# Side-chain replacements in a minibinder against a DUF2147 domain-containing protein

The target is a DUF2147 domain-containing protein from Bacteroidota, and its sequence may represent a single domain of that protein.

Target sequence: MKYFFFLMLGMLCLSASVNAQNSPLGVWKSIDDKTGEAKSHVEVYQKNGKLYGKIVKILTDKPDAKCDDCKGSKKGQPVMGMVIIEGLQESEGTWKSGTITDPQNGNVYGCSVWVESEKPNELKVRGKHWTGIFRTQTWFRVK

Starting binder, a minibinder of 88 residues: SELERIKKEAREEDTRIRDKYYLEVVAAENKRNRTRKAKRERNAANGGGDSAQDAKDDATIAKLEAEMAEIVKKMKKVEAEYNAVMAL

Predicted complex (target, then binder):
């Protein structure tokens, strides 16, 4: 009875530790690759087993920007509050098989994200052009 | 180690070349889409086509699509070189 209780407590603690260390959840600062300047804060959250990302703060001098060149329901909508990462599915430590929208030009890319265990405050964000050429960016944890 | 240094340099070079080709393919796509949009809007305004300008626009679109295909071929060669280094 004494060892049984101790084992149950230990298993519970281990589960909590693993989830916190490699999580893409949180608020992340996106960086402009050309200037090195912060562009926005993106809140990454899980809904119905899939990963999404919503712009929750604009750090440039255009907080009222709209996405005139976005497709569908995003066309002409404010960039502030836009869900730009959509529908990522978890597979072997990477969230993938979804999309990311660039609100500056309306282009939609295949998206995958991951956190490397040795760098829990860095989010790797890969955008894949329909030609198959891709680029990986690094976003930095805010919270 | 020397191998770790070689792999680090290959990763940095692969990233640099990949970022270059990514920007080139996006730029070519944006120009193609602008040309398609201009053709579409002109034809809607005129109630039909302008065959000479349509041919010029179609040639521009074809050239840009060929440019994107060439960039993809170049990037595949870079990826093969990178993968060979990473397999060491």
């Amino acid at each position: 009875m004494k060892y049984f209780f101790f084992l149950m407590l230990g298993m519970l603690c281990l589960s909590a530790s693993v989830n916190a260390q490699n999580s893409p959840l949180g608020v992340w600062k996106s960086i402009d690759d050309k200037t090195g300047e912060a562009k926005s804060h993106v809140e990454v959250y899980q809904k119905n087993g899939k990963l999404y990302g919503k712009i929750v703060k604009i750090l440039t001098d255009k907080p009222d920007a709209k996405c005139d060149d976005c497709k569908g329901s995003k066309k002409g909508q404010p960039v502030m509050g836009m869900v730009i990462i959509e529908g990522l599915q978890e597979s072997e430590g990477t969230w993938k098989s979804g999309t990311i929208t660039d609100p500056q030009n309306g282009n939609v890319y295949g998206c995958s994200v991951w956190v490397e265990s040795e760098k829990p405050n860095e989010l790797k964000v890969r955008g894949k052009h329909w030609t198959g050429i891709f680029r990986t960016q690094t976003w930095f944890r805010v919270k | 180690s020397e191998l770790e240094r070689i792999k680090k340099e290959a990763r940095e070079e692969d990233t640099r070349i990949r970022d270059k080709y990514y920007l080139e393919v996006v730029a070519a796509e944006n120009k193609r889409n602008r040309t398609r949009k201009a053709k579409r809007e002109r034809n809607a305004a005129n109630g039909g086509g302008d065959s000479a300008q349509d041919a010029k626009d179609d040639a521009t679109i074809a050239k840009l699509e060929a440019e994107m295909a060439e960039i993809v071929k170049k990037m595949k060669k870079v990826e093969a070189e990178y993968n060979a280094v990473m397999a060491l």

The site lies largely on the target's strands, which contribute Asn107, Tyr109, Arg126, Gly127, His129, Ile133, Phe134, Arg135 and Thr136. Loops supply Lys34, Asp69, Asn105, Trp130 and Thr131. The surface thus mixes aromatic and aliphatic side chains with polar and charged ones, and the binder meets it with two helices.

Every structure and outcome described here is a computational prediction, not a measurement. Each candidate carries one replacement, chosen by a script, and is compared with the incumbent, the best design up to that point.

## 1. Val25Ile

With Val25Ile, the binder likely ranks alongside the incumbent, which at this stage is the starting design. Val25, in the binder's first helix, rests against the target's His129 and Ile133. Isoleucine keeps the branched, nonpolar character and adds a carbon, retaining His129 but exchanging Ile133 for Thr131.

Elsewhere, binder Leu23 comes to lie against target Lys34, while binder Val72 loses touch with target Ile133. These gains and losses may roughly cancel, and the replacement is not carried forward.

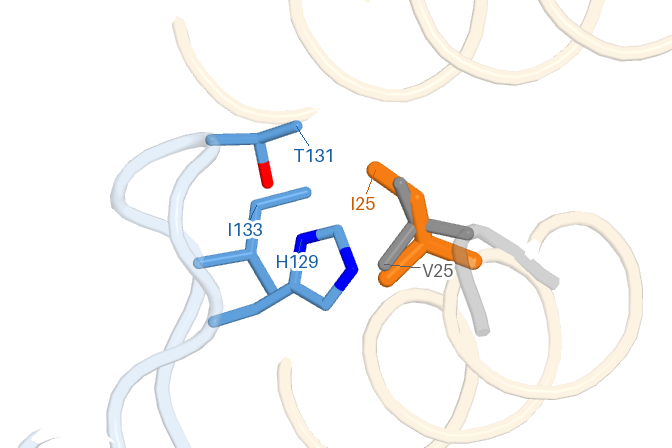
Binder Val25Ile beside target His129, Thr131 and Ile133, with the old side chain in gray, the new one in orange and the target's residues in blue. Only one of the repeated predictions is pictured each time, with dashes for its possible hydrogen bonds; the description keeps to bonds found in a majority of the models.

## 2. Val72Leu

Should the binder carry Val72Leu, its affinity for the target is predicted to fall. Val72 lies in the second helix and meets the target's Thr131 and Ile133. Leucine meets the same residues, so the contacts alone do not explain the decline. It is longer than valine and branches farther from the backbone, a shape that may fit this space less comfortably. Valine stays.

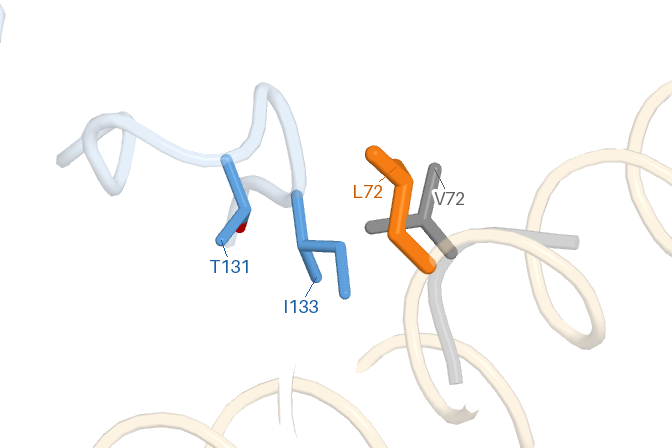
Binder Val72Leu with target Thr131 and Ile133.

## 3. Tyr22Phe

For Tyr22Phe, the computed verdict is a gain in binding. Tyr22 projects from the first helix into a patch formed by the target's Tyr109, Ile133, Phe134 and Arg135. Phenylalanine preserves the aromatic ring and all of these partners, dropping only the hydroxyl group.

That hydroxyl makes no evident hydrogen bond to the target. Since enclosing a polar group without a partner costs favorable interactions with water, a plausible inference is that the plain ring suits this largely nonpolar setting better. The candidate becomes the incumbent, and Phe22 is carried forward.

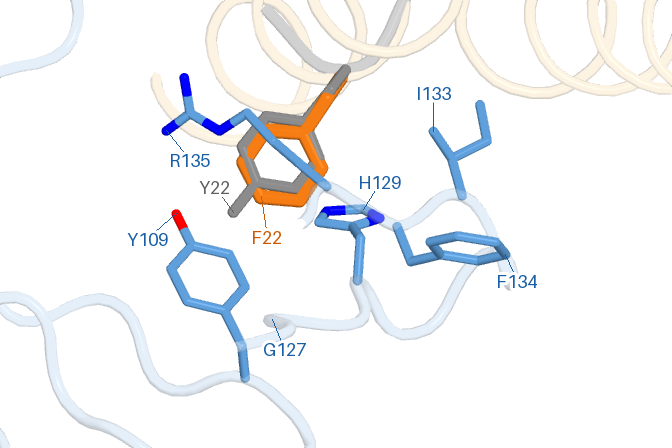
Binder Tyr22Phe among target Tyr109, Gly127, His129, Ile133, Phe134 and Arg135.

## 4. Met68Arg

After Met68Arg, the binder is expected to show a loss in affinity relative to the incumbent. Met68, in the second helix, lays its flexible, nonpolar side chain against the target's Trp130. Arginine also reaches Trp130 and additionally touches Thr131.

Although arginine can interact well with aromatic rings, it brings a charge and finds no hydrogen bond or salt bridge with the target here. The cost of partly shielding that charge from water may outweigh the extra contact. Methionine is retained.

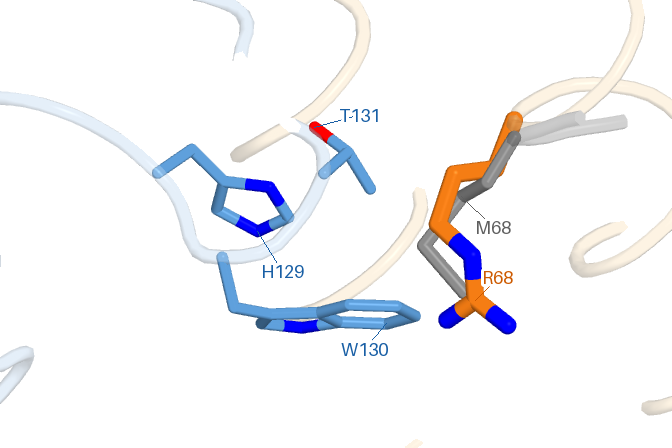
Binder Met68Arg near target His129, Trp130 and Thr131.

## 5. Asp54Asn

The Asp54Asn replacement is predicted to leave the binder about as able to bind the target as before. It removes a negative charge from the second helix while keeping nearly the same side-chain shape. Neither residue makes sustained contact with the target, which probably explains why the charge matters so little. The incumbent keeps Asp54.

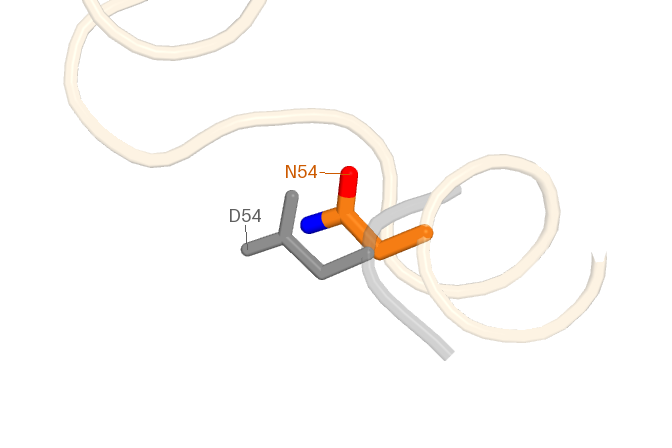
Binder Asp54Asn, with no target residue close enough to be drawn.

## 6. Glu29Met

For Glu29Met, the prediction is binding greatly weakened relative to the incumbent. Glu29, in the first helix, forms hydrogen bonds to the target's His129 and Trp130 and also lies against both. Methionine remains beside His129 and picks up Asn107, but the hydrogen bonds disappear, as does the contact with Trp130.

Methionine has a similar reach to glutamate, yet its sulfur is a poor substitute for carboxylate oxygens as a hydrogen-bond acceptor. The size of the loss suggests that this position needs polar recognition as well as bulk. Glutamate stays.

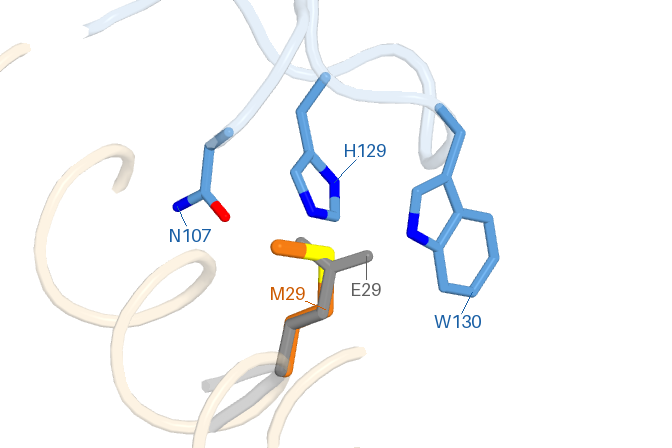
Binder Glu29Met with target Asn107, His129 and Trp130.

## 7. Ser51Thr

With Ser51Thr, the binder likely ranks level with the incumbent. Threonine keeps the hydroxyl and adds a methyl group at this position in the second helix. Neither side chain engages the target consistently, so the added group appears to have nothing to contribute to the interface. The replacement is not adopted.

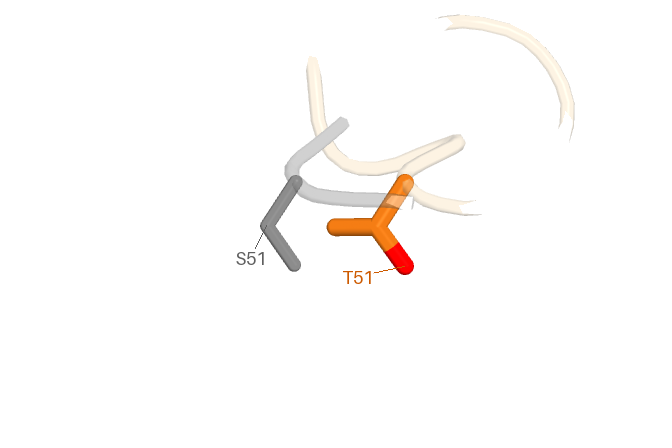
Binder Ser51Thr, with no target residue near enough to appear.

## 8. Val25Ile on the Phe22 background

Should the binder carry Val25Ile together with Phe22, its predicted affinity holds roughly steady. As in the first candidate, the longer side chain keeps the target's His129 and trades Ile133 for Thr131. The agreement between the two backgrounds suggests that this position accommodates either branched residue, with no net return on the extra carbon. Val25 remains.

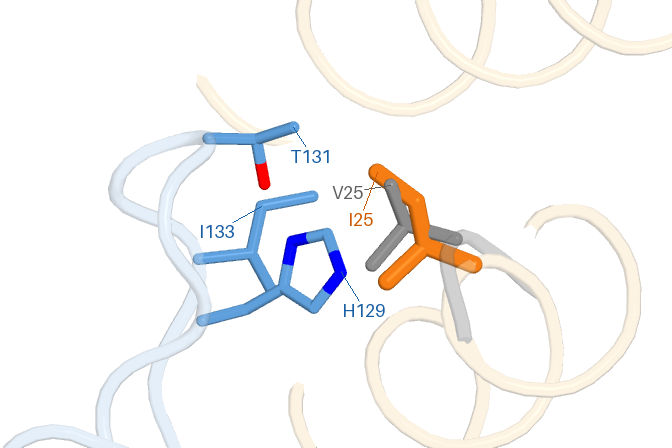
Binder Val25Ile alongside target His129, Thr131 and Ile133.

## 9. Leu88Gln

For Leu88Gln, the computed verdict on binding is neutral. Position 88 is the binder's C-terminal residue and lies in a loop, where neither the nonpolar leucine nor the polar glutamine has a lasting contact with the target. A marked change in chemistry evidently counts for little so far outside the interface, and the incumbent stands.

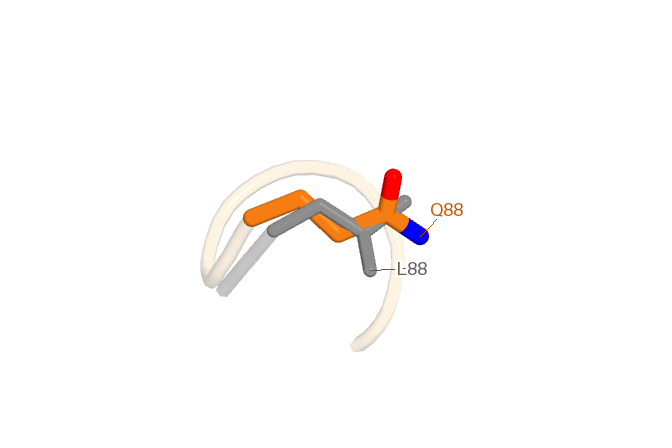
Binder Leu88Gln, with no target residue within drawing distance.

## 10. Leu23Val

After Leu23Val, the binder is expected to show approximate parity in affinity with the incumbent. Leu23 directly follows Phe22 in the first helix, but only grazes the target's Arg135, and the shorter valine does the same. Because successive residues in a helix point in different directions, the neighbor of a well-enclosed residue can itself be peripheral. Leucine is kept.

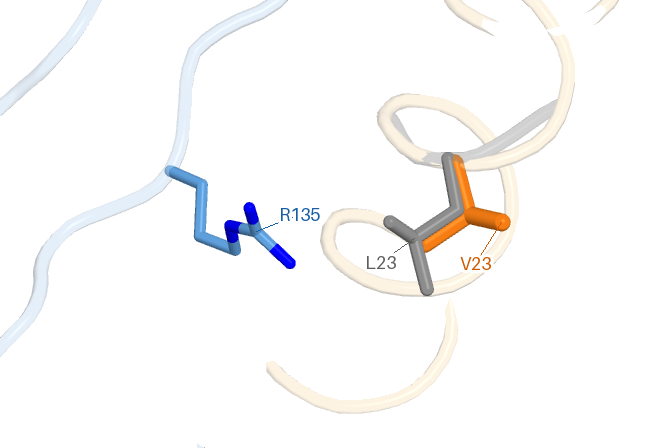
Binder Leu23Val next to target Arg135.

## 11. Glu29Leu

The Glu29Leu replacement is predicted to leave the binder far less able to bind the target. Whereas glutamate forms hydrogen bonds to the target's His129 and Trp130, the leucine candidate yields no reliable binding arrangement, so its contacts cannot be interpreted.

Leucine's side chain cannot accept hydrogen bonds at all. With flexible methionine and branched leucine both faring so poorly, the likeliest common cause is loss of the carboxylate, although its charge and its hydrogen bonding are not tested separately. Glu29 is retained.

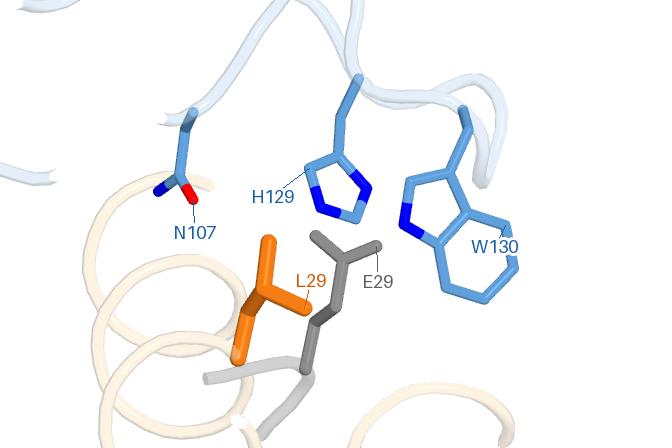
Binder Glu29Leu in the vicinity of target Asn107, His129 and Trp130.

## 12. Tyr21Leu

For Tyr21Leu, the prediction is binding essentially unchanged relative to the incumbent. Tyr21, in the first helix, makes only a glancing contact with the target's Ile133, and leucine preserves that slight touch. The ring and hydroxyl therefore seem to add little to recognition at this edge of the interface. With no advantage from the change, tyrosine stays.

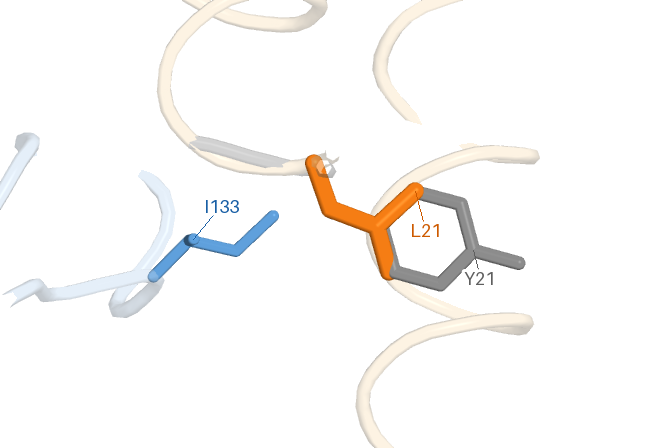
Binder Tyr21Leu beside target Ile133.

## 13. Leu23Met

With Leu23Met, the binder likely ranks about equal to the incumbent. Methionine is longer and more flexible than leucine, but it too merely brushes the target's Arg135. Together with the valine candidate, this suggests that position 23 is indifferent to modest changes in nonpolar size and shape. Leu23 remains.

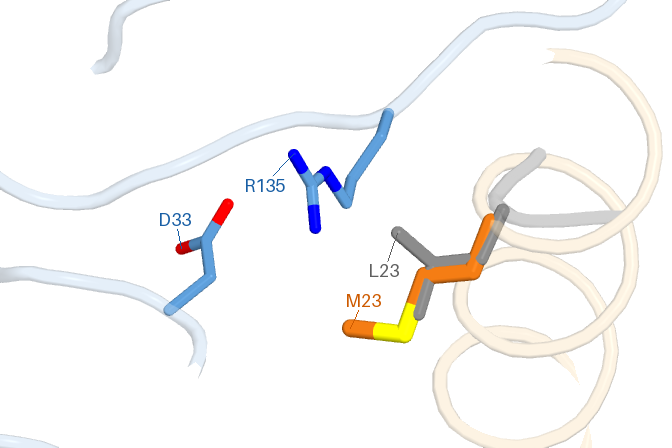
Binder Leu23Met with target Asp33 and Arg135.

## 14. Arg32Ala

Should the binder carry Arg32Ala, its affinity is expected to stay much the same. Arg32, in the first helix, lightly touches the target's Trp130, whereas alanine has no persistent contact with the target. Removing both the charge and most of the side chain at no evident cost implies that the original contact is incidental. The replacement is not carried forward.

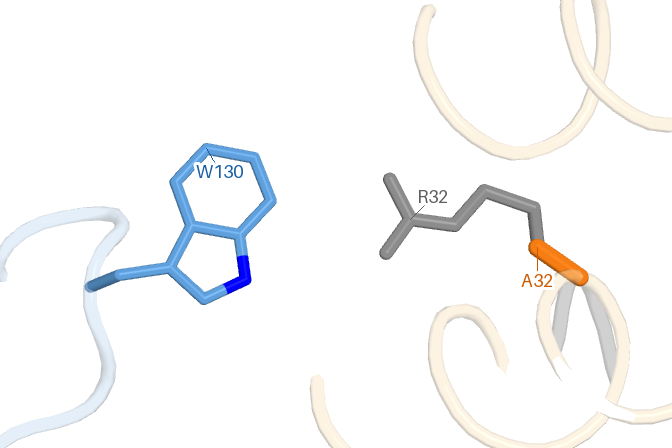
Binder Arg32Ala near target Trp130.

## 15. Val72Leu on the Phe22 background

For Val72Leu in the presence of Phe22, the computed verdict is a loss in binding. Valine meets the target's Thr131 and Ile133, while leucine this time meets only Ile133.

The missing Thr131 contact cannot be the whole explanation, because the second candidate keeps it and also ranks lower. A reading consistent with both is that compact valine fits between the second helix and the target better than leucine does. Val72 is retained.

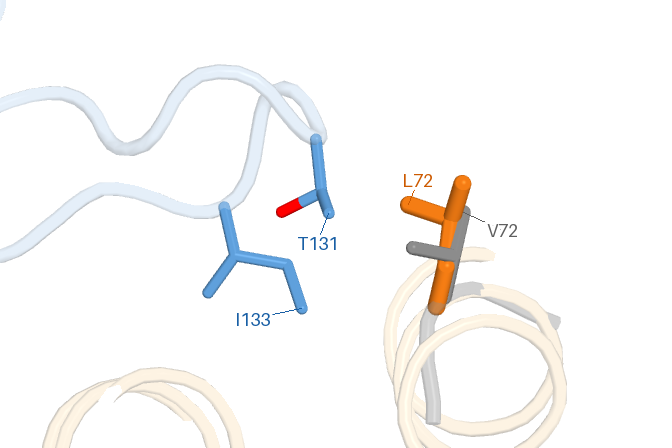
Binder Val72Leu shown with target Thr131 and Ile133.

## 16. Asp14Tyr

After Asp14Tyr, the binder is expected to show a gain in affinity over the incumbent. Asp14, in the first helix, has no regular contact with the target. Tyrosine exchanges its short, charged side chain for a large aromatic one that just reaches the target's Phe134.

Several contacts change elsewhere. Binder Arg18, a helical turn away, gains a hydrogen bond to the backbone of Phe134, and binder Phe22 now also lies against target His129. Meanwhile, binder Val25 and Val72 both lose contact with target Ile133. Since the tyrosine's own contact is so light, the benefit may come from a small resettling of the interface, though the contacts do not establish which change matters most. The candidate becomes the incumbent.

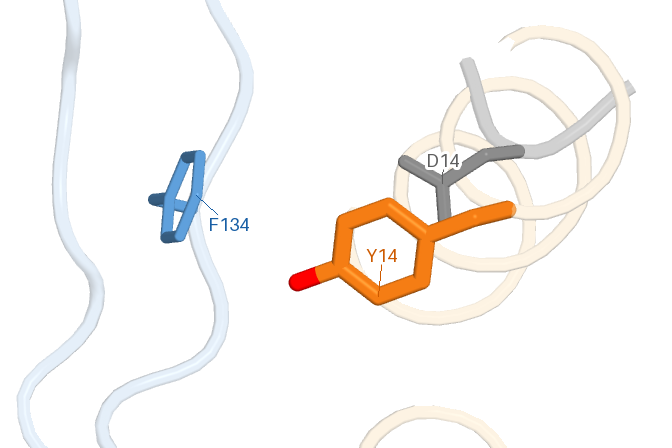
Binder Asp14Tyr beside target Phe134.

## The resulting design and what the target favors

The best design overall carries Tyr22Phe and Asp14Tyr. It is predicted to bind far better than the starting design, and its interface is modelled with confidence.

Final sequence: SELERIKKEAREEYTRIRDKYFLEVVAAENKRNRTRKAKRERNAANGGGDSAQDAKDDATIAKLEAEMAEIVKKMKKVEAEYNAVMAL

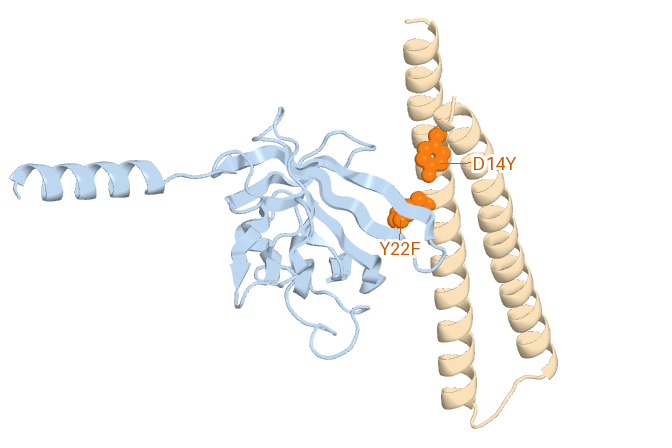
The whole final complex, with the target in pale blue, the binder in pale orange and the side chains that differ from the start as orange spheres.

The predictions favor an interface carried mainly by the binder's first helix. Position 22 is best served by a plain aromatic ring, set among the target's Tyr109, His129, Ile133, Phe134 and Arg135. Position 29 calls for glutamate, with its hydrogen bonds to the target's His129 and Trp130. Tyrosine is preferred to aspartate at position 14, possibly through its effect on neighboring contacts. In the second helix, compact valine is favored at position 72, against target Thr131, and methionine is preferred to arginine at position 68, although Met68 is not among the final design's steady contacts.

Other binder residues support the modelled interface but are untested by replacement. Arg18 lies against target Phe134 and bonds to its backbone, despite sitting near the like charge of target Arg126. Binder Asn30 forms a hydrogen bond to Asn107, and binder Lys37 a salt bridge with Asp69. The binder's Asp19, Val26 and Met75 rest against the target's Arg135, Tyr109 and Ile133, respectively.

Position 25 accepts valine or isoleucine, and the replacements tried at binder positions 21, 23, 32, 51, 54 and 88 make little predicted difference. The predictions argue against restoring the hydroxyl at position 22, placing arginine at 68 or leucine at 72, and, above all, exchanging Glu29 for a nonpolar side chain.